Mutating an antibody Fv against a DNA-binding phage protein

Target, a DNA-binding phage protein (possibly one domain of it): MDEALKQMLEQFEAGLRLKAVSVVRQISDETIVYPAELNKKQISKMFGIDPTTFDARFNSHKDFPRIETGGREKYPRDAALKWYNENYMRTGV

Starting Fv, with the heavy chain (HC) and light chain (LC) each numbered sequentially: VH: QVQLVQSGAEVKKPGSSVKVSCKASGYTFTSYYINWVRQAPGQGLEWMGEILIQAGIAYYNEKFKAKATITADKSTSTAYMELSSLRSEDTAVYYCARGLPEDDTTLGYWGQGTTVTVSS VL: DIQMTQSPSSLSASVGDRVTITCRASQDVRKDLNWYQQKPGKAPKLLIYYASSLRSGVPSRFSGSGSGTDFTFTISSLQPEDIATYFCQQDYGLVWTFGGGTKVEIK

Computed backbone of the complex, before any changes:
Amino acid sequence: MDEALKQMLEQFEAGLRLKAVSVVRQISDETIVYPAELNKKQISKMFGIDPTTFDARFNSHKDFPRIETGGREKYPRDAALKWYNENYMRTGV
Amino acid sequence: QVQLVQSGAEVKKPGSSVKVSCKASGYTFTSYYINWVRQAPGQGLEWMGEILIQAGIAYYNEKFKAKATITADKSTSTAYMELSSLRSEDTAVYYCARGLPEDDTTLGYWGQGTTVTVSS
Amino acid sequence: DIQMTQSPSSLSASVGDRVTITCRASQDVRKDLNWYQQKPGKAPKLLIYYASSLRSGVPSRFSGSGSGTDFTFTISSLQPEDIATYFCQQDYGLVWTFGGGTKVEIK
């Protein structure tokens, strides 16, 4: 697949996903397209929350998807969304 | 080698606007965020916002949301920040910056800075 | 916003001295803290990231430590070329913030 076409398809898919998340949750700021591997700031924004809330509600679970990098944790976008869809009942305070 | 080359110094009157450019080279432009940081004379550093280049979507420090508009042009590998309704307190050096490949939450590569002076 | 309180605001030391700069965050930022060096008229230069990781090419006399709210930056043996202002910066929050800076001079 052409790199330009691949990038356009990824951008389109990410935009659709972000809109779906916004409909399920209250709109916090703005809808953005996210890469396949997210840092903590990015994944927090994707879920419409701050990093403290992300750590408390999501990252507190041992089975929440993570990528070990030897440094800062990264988070697989699609796995995190799948985990949320399957486990949202566990993310309460 | 990663380079961020910014547009030249600007002297502006209050109420006008200015658009600062940041031309990237030496890497895949769409693979990294571009951040904007300002430094008023004799002052510290303030993070203004960032743009996800691939999507063209910016996120702002609320302090600057009404002042700044951050955009990018993928075809020219150039990020922009436009400052509107300029006031004397907008006088500062404005930097663009990009993260390290090993840690994209850092500000590892910096443009040379663009001095914007707002005076009557 | 997460406020970063950096101390001292300035210091003067001799070549070869050990220099210590501290940075305190208004809330727990884990290890999400970076250190920058800025010389007059120049852009900041990243030295330390993720509290203690030394950027490739940065001299080993520079080090960082800490987690949570209290962080330390150390120059083990001050050199003349280390005259600069040093800034801490947290990247934990949605809005990134810098400390007020520490100006380091040689006496």
């Amino acid at each position: 697949m052409d790199e330009a076409l691949k990038q356009m398809l990824e951008q389109f898919e990410a935009g659709l996903r972000l809109k779906a998340v916004s409909v399920v949750r209250q709109i916090s700021d703005e809808t953005i397209v996210y890469p396949a591997e997210l840092n903590k700031k990015q994944i927090s924004k994707m879920f419409g929350i701050d990093p403290t809330t992300f750590d408390a509600r999501f990252n507190s679970h041992k089975d929440f998807p993570r990528i070990e990098t030897g440094g800062r944790e990264k988070y697989p976008r699609d796995a995190a969304l799948k985990w949320y869809n399957e486990n949202y009942m566990r993310t309460g305070v | 080698q990663v380079q961020l080359v910014q547009s030249g110094a600007e002297v502006k009157k209050p109420g006008s606007s200015v658009k600062v450019s940041c031309k990237a080279s030496g890497y895949t432009f769409t693979s990294y965020y571009i951040n904007w940081v300002r430094q008023a004379p004799g002052q510290g550093l303030e993070w203004m916002g960032e743009i996800l280049i691939q999507a063209g979507i910016a996120y702002y420090n609320e302090k600057f949301k009404a002042k700044a508009t951050i955009t990018a042009d993928k075809s020219t590998s150039t990020a922009y920040m436009e400052l509107s309704s300029l006031r004397s307190e907008d006088t500062a050096v404005y930097y663009c910056a990009r993260g390290l490949p090993e840690d994209d939450t850092t500000l590892g590569y910096w443009g040379q800075g663009t001095t914007v002076t707002v005076s009557s | 916003d997460i406020q970063m309180t950096q101390s001292p605001s300035s210091l003067s030391a001799s070549v070869g001295d050990r220099v210590t700069i501290t940075c305190r965050a208004s809330q727990d930022v884990r290890k999400d803290l970076n250190w920058y060096q800025q010389k007059p008229g120049k852009a900041p230069k990243l030295l330390i990231y993720y509290a203690s990781s030394l950027r490739s090419g940065v001299p080993s006399r520079f080090s960082g430590s800490g987690s949570g709210t209290d962080f330390t930056f150390t120059i083990s043996s001050l050199q003349p070329e280390d005259i600069a202002t040093y800034f801490c910066q947290q990247d934990y929050g949605l809005v990134w913030t810098f400390g007020g800076g520490t100006k380091v001079e040689i006496k």

All structures and binding outcomes here are computed predictions, not measurements.

Mutant 1. HC L52M/LC Y92F, applied to the starting Fv, yields a much tighter predicted binder. HC Leu52 packs on target Val33, and the longer, more flexible methionine reaches Tyr34 as well. In CDR-L3, LC Tyr92 lies against target Lys40 and Pro51, with hydrogen bonds to the Pro51 backbone and to Asp55. Phenylalanine gives up both bonds and the Lys40 contact, and its ring rests on Pro51 and Thr52. Better nonpolar packing may outweigh the lost bonds, but the gain cannot be assigned to either mutation alone. Both are kept, and this mutant becomes the incumbent.

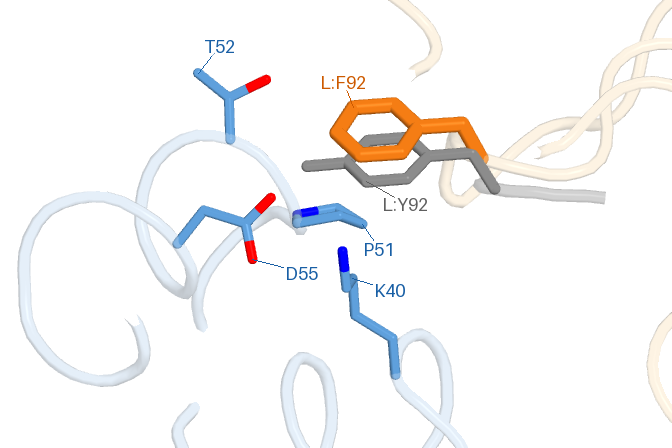
LC Y92F beside target Lys40, Pro51, Thr52 and Asp55, with the old side chain in gray, the new one in orange and target residues in blue. Dashes in these pictures mark polar contacts in a single prediction; only those that persist from model to model count as bonds in the text.

Mutant 2. After HC Y33E, the Fv is expected to show a gain in affinity over the incumbent. In CDR-H1, HC Tyr33 both packs on target Gln42 and hydrogen-bonds to it, while glutamate keeps only the hydrogen bond. Elsewhere, HC Glu50 gains packing on target Lys41, and LC Asp32 on target Arg72. Gln42 shares a helix with Lys40, Lys41 and Lys45, so an added negative charge plausibly suits the area, even though Glu33 forms no salt bridge itself. The mutation joins the earlier pair in the new incumbent.

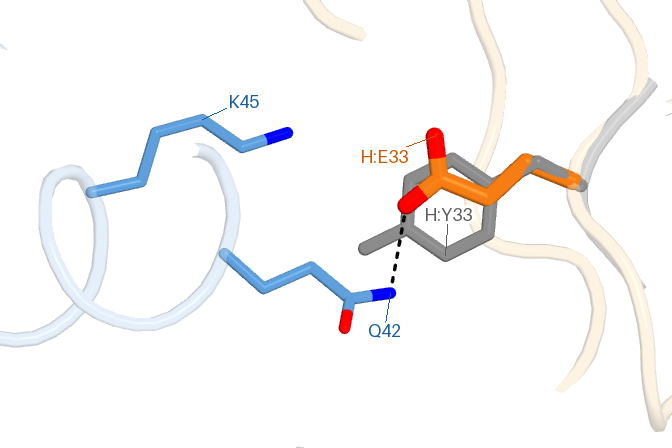
HC Y33E with target Gln42 and Lys45.

Mutant 3. For binding to the target, HC Y59R is predicted to be strongly detrimental. In CDR-H2, HC Tyr59 packs on target Lys45, whose long aliphatic stem is a good partner for a ring. The arginine mutant has no reliably modelled bound arrangement, so its contacts cannot be read. A likely cause is that it trades that ring for a positive charge facing a lysine-rich helix. Tyr59 stays.

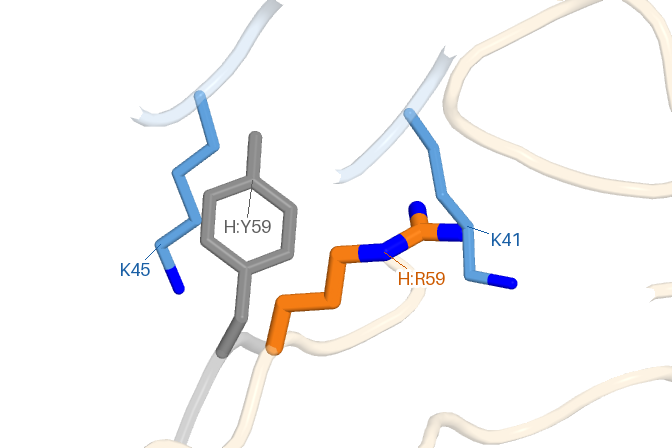
HC Y59R with target Lys41 and Lys45.

Mutant 4. In silico, LC F92L should sharply lower affinity for the target. LC Phe92 covers target Pro51 and Thr52, whereas leucine only grazes Pro51. LC Leu94 picks up packing on target Lys41, which evidently does not compensate. Since leucine is also hydrophobic, the result suggests that this site needs the reach and flat face of an aromatic ring, a shape that stacks well on proline. The incumbent is unchanged.

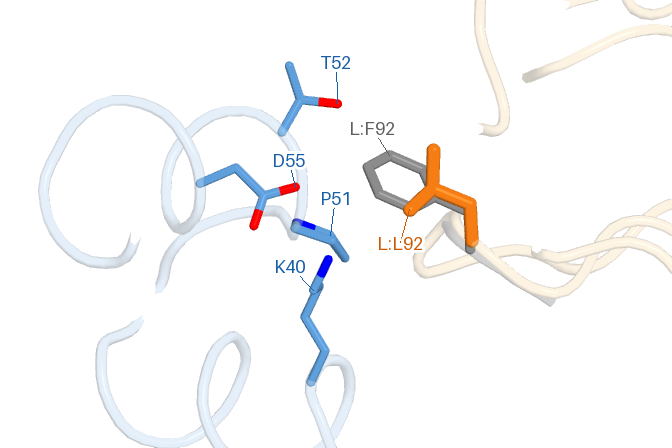
LC F92L with target Lys40, Pro51, Thr52 and Asp55.

Mutant 5. LC F92G, applied to the incumbent, yields a far looser binder in the model. With no side chain, LC position 92 loses target Thr52 and keeps only a trace of contact with Pro51. LC Asp32 gains a salt bridge to target Lys40 but stops packing on Arg72, and LC Leu94 again packs on target Lys41. These shifts appear to be a poor substitute for the ring, and glycine may also make the loop more flexible. Phe92 is retained.

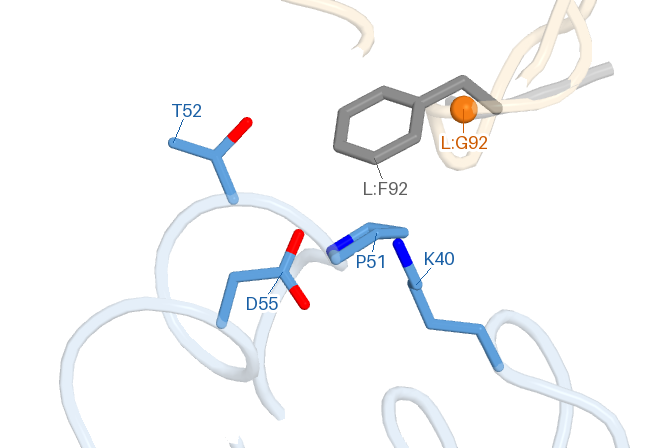
LC F92G with target Lys40, Pro51, Thr52 and Asp55.

Mutant 6. After LC R30K/F92Y, the Fv is predicted to lose affinity relative to the incumbent. In CDR-L1, LC Arg30 forms a salt bridge with target Asp55, despite sitting near the like charge of Lys40. The shorter lysine hardly reaches Asp55. LC Tyr92 preserves the packing on target Pro51 and Thr52 and adds a hydrogen bond to Asp55. LC Leu94 gains packing on target Lys41, while LC Asp32 loses it on Arg72. The broken salt bridge is a plausible cause, but the returning hydroxyl could also carry a cost, and this pair does not separate them. Neither mutation is kept.

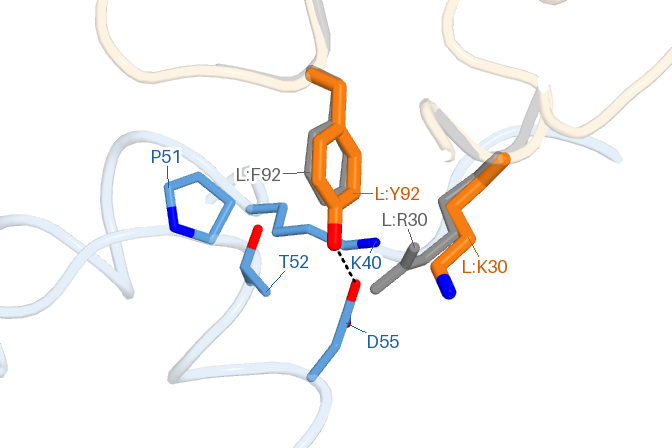
LC R30K/F92Y with target Lys40, Pro51, Thr52 and Asp55.

Mutant 7. For predicted binding, LC W96D is neutral. LC Trp96 packs on target Lys41, and aspartate replaces that contact with a salt bridge. The surrounding network rearranges: HC Glu50 loses both its packing and its salt bridge with Lys41, and the backbone hydrogen bond to that lysine passes from LC Leu94 to LC Asp91 and Gly93. HC Thr106 also gains a hydrogen bond to target Arg72. Lys41 seems simply to exchange one acidic partner for another, with no net benefit. The incumbent keeps Trp96.

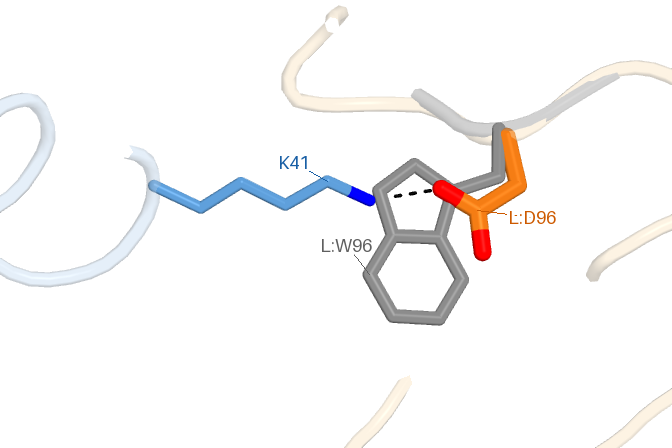
LC W96D with target Lys41, the old binder laid onto the new pose.

Mutant 8. In silico, HC A55N/LC Y50L should leave affinity essentially unaltered. HC Ala55 only brushes target Ile32, whereas asparagine packs on Val33 and hydrogen-bonds to its backbone. In CDR-L2, leucine takes over the packing of LC Tyr50 on target Gly71 and Arg72. Other additions are HC Met52 against target Pro35, LC Leu94 against target Lys41, and a hydrogen bond from HC Thr106 to target Arg72. The extra contacts do not explain the flat result. Each mutation may be harmless, or their effects may cancel, and neither is carried forward.

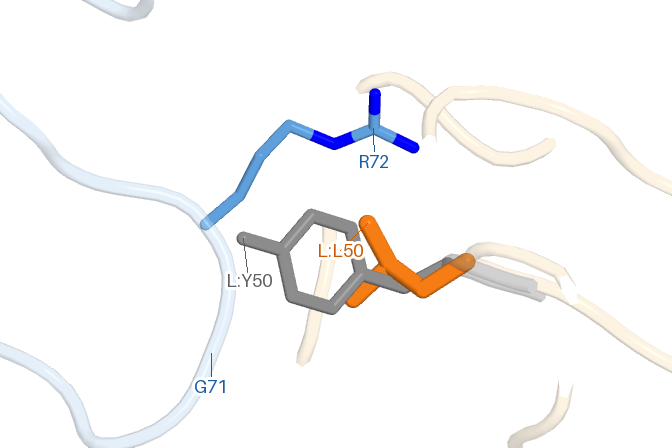
LC Y50L with target Gly71 and Arg72.

Mutant 9. HC M52W yields a binder predicted to be about equivalent to the incumbent. In the incumbent, HC Met52 packs on target Tyr34. Tryptophan packs on Pro35 instead and forms a hydrogen bond to the Val33 backbone, while HC Glu33 loses its hydrogen bond to target Gln42. This target loop apparently has room for a larger hydrophobic side chain, but the new contacts may only replace those given up. Met52 stays.

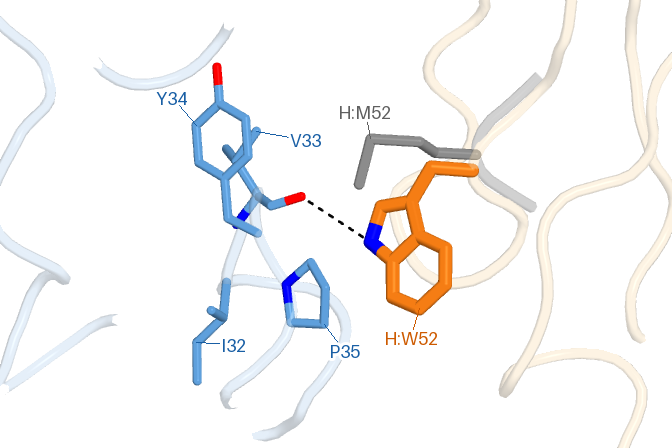
HC M52W with target Ile32, Val33, Tyr34 and Pro35.

Mutant 10. After HC D103Y, the Fv is expected to show parity in affinity with the incumbent. In CDR-H3, HC Asp103 packs on target Arg72 and forms a salt bridge with it. Tyrosine drops the salt bridge but lies against both Gly71 and Arg72. HC Glu102 gains a backbone-to-backbone hydrogen bond with Arg72, and HC Met52 reaches target Pro35. In return, HC Thr105 stops packing on target Asn39, and LC Tyr50 on target Gly71. Arg72 still has LC Asp32 and Asp91 as acidic partners, which may be why a ring can stand in for this charge. The mutation is not adopted.

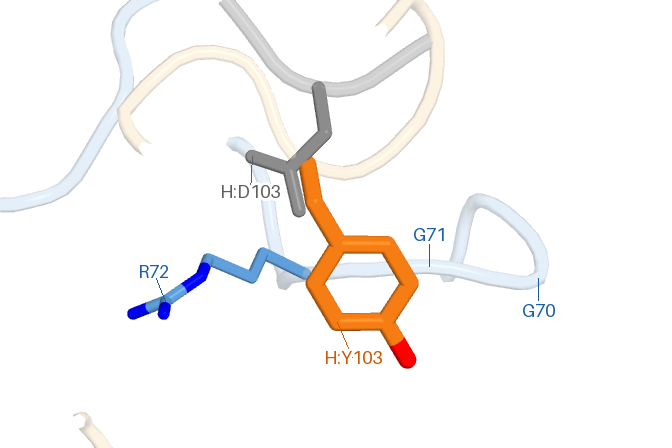
HC D103Y with target Gly70, Gly71 and Arg72.

Mutant 11. For binding to the target, LC L94W is computed to be detrimental. LC Leu94 packs on target Lys45, Asp50 and Pro51, and its backbone hydrogen-bonds to Lys41. Tryptophan keeps all of this and also reaches Ile49, so the contacts alone do not account for the loss. The bulky indole may fit with some strain where leucine fits easily. The incumbent stands.

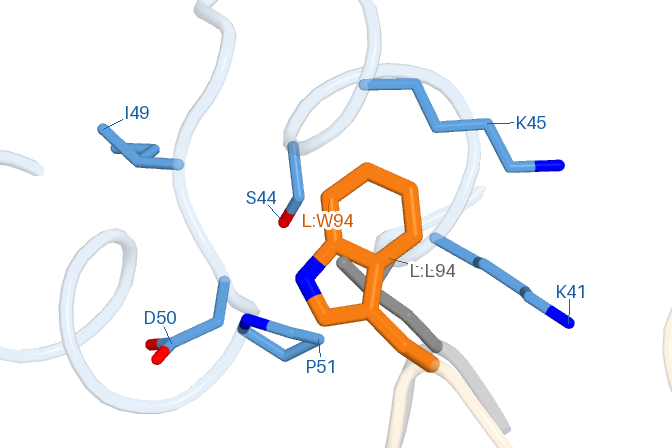
LC L94W with target Lys41, Ser44, Lys45, Ile49, Asp50 and Pro51.

Mutant 12. In silico, LC G93D should not appreciably alter affinity. LC Gly93 makes only glancing contact with target Lys41 and Pro51, and the same is true of aspartate. No salt bridge forms, and no other contacts change. Adding an acid near a lysine is evidently not enough in itself, perhaps because this position offers the side chain little to engage. Gly93 is retained.

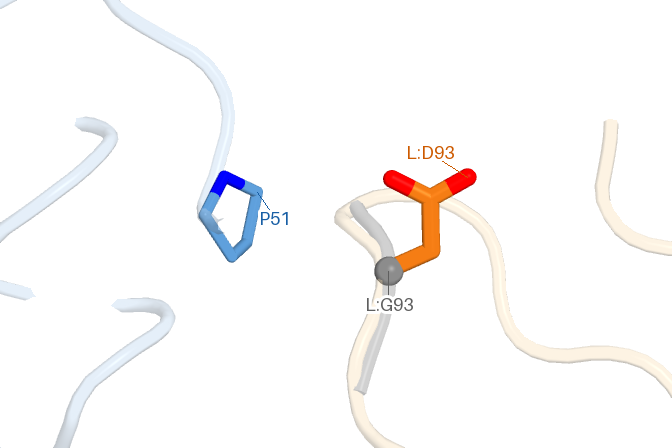
LC G93D with target Pro51.

Mutant 13. HC T105Y/LC F92M, applied to the incumbent, yields a much looser predicted binder. HC Thr105 packs on target Asn39 and hydrogen-bonds to Arg72. Tyrosine spreads over Asn39, Lys40 and Arg72, and its hydrogen bond goes to the Lys40 backbone instead. LC Met92 merely skims target Pro51 and Thr52, where phenylalanine packs. LC Asp32 loses its packing on target Arg72 and LC Tyr50 on Gly71, while LC Leu94 gains target Lys41. Given the leucine and glycine results at LC position 92, losing the ring could be explanation enough, and the effect of HC Tyr105 alone remains unknown. Both mutations are dropped.

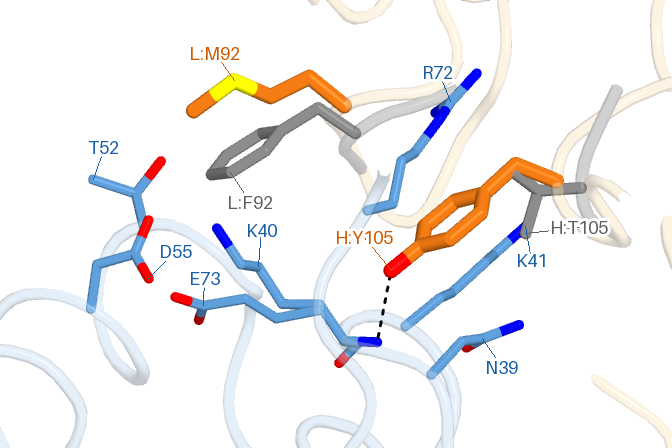
HC T105Y/LC F92M with target Asn39, Lys40, Lys41, Thr52, Asp55, Arg72 and Glu73.

Mutant 14. After HC D104Q/LC F92A, the model shows a large loss in affinity relative to the incumbent. HC Asp104 hydrogen-bonds to target Asn39 and forms a salt bridge with Lys74, but the neutral glutamine holds no lasting contact with the target. LC Ala92 is too short to cover target Pro51 and Thr52 and just meets Pro51. Once more, LC Asp32 stops packing on target Arg72 and LC Leu94 packs on target Lys41. Both mutations remove interactions, so their shares of the loss cannot be separated. Neither is kept.

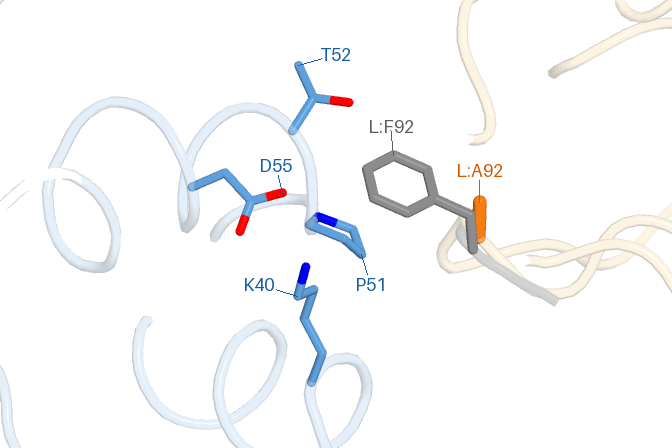
LC F92A with target Lys40, Pro51, Thr52 and Asp55.

Mutant 15. For predicted binding, HC T106Y is detrimental. HC Thr106 has little contact with target Arg72, whereas tyrosine both packs on it and hydrogen-bonds to it. However, HC Asp104 loses its hydrogen bond to target Asn39 and its salt bridge with Lys74. Those residues now hydrogen-bond to HC Asp103 and the HC Glu102 backbone, respectively. HC Glu50 also stops packing on target Lys41. The larger side chain seems to rearrange CDR-H3, at a cost greater than its local gain. The incumbent keeps Thr106.

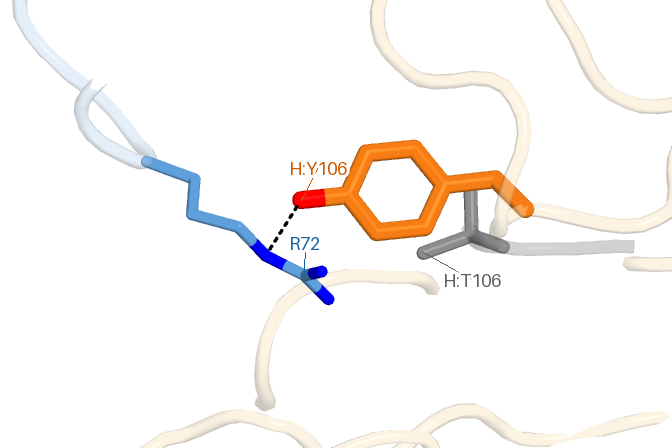
HC T106Y with target Arg72.

The best design overall is mutant 2, which carries HC Y33E/L52M and LC Y92F. It has a confidently modelled interface and is predicted to bind far more tightly than the starting Fv.

Final sequence: VH: QVQLVQSGAEVKKPGSSVKVSCKASGYTFTSYEINWVRQAPGQGLEWMGEIMIQAGIAYYNEKFKAKATITADKSTSTAYMELSSLRSEDTAVYYCARGLPEDDTTLGYWGQGTTVTVSS VL: DIQMTQSPSSLSASVGDRVTITCRASQDVRKDLNWYQQKPGKAPKLLIYYASSLRSGVPSRFSGSGSGTDFTFTISSLQPEDIATYFCQQDFGLVWTFGGGTKVEIK

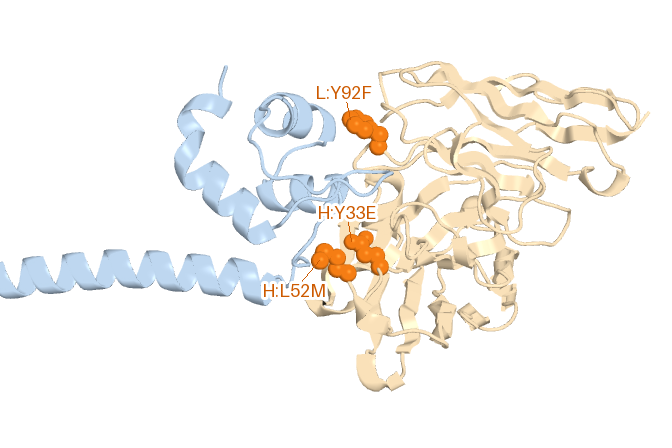
The whole final complex, with the target in pale blue, the Fv in pale orange and the side chains that differ from the start as orange spheres.

Against this target, the predictions favor acidic residues facing its basic side chains, supported by well-fitted rings. The clearest preference is an aromatic ring at LC position 92, lying on target Pro51 and Thr52, with phenylalanine in the best design. Along the target's lysine-rich helix, the model favors HC Tyr59 on Lys45, glutamate at HC position 33 beside Gln42, and the moderately sized LC Leu94 against Lys45, Asp50 and Pro51.

Salt bridges carry much of the remaining modelled interface: HC Glu50 with target Lys41 and Lys45, LC Asp32, LC Asp91 and HC Asp103 with target Arg72, HC Asp104 with target Lys74, and LC Arg30 with target Asp55. The last two are never removed in isolation, but every mutant that breaks either is predicted to bind less well. There is more latitude elsewhere, as HC position 52 accepts methionine or tryptophan, HC 103 aspartate or tyrosine, LC 96 tryptophan or aspartate, and LC 93 glycine or aspartate.

The predictions argue against small or aliphatic residues at LC position 92, arginine at HC 59, and large aromatic residues at LC 94 or HC 106, even where they add contacts.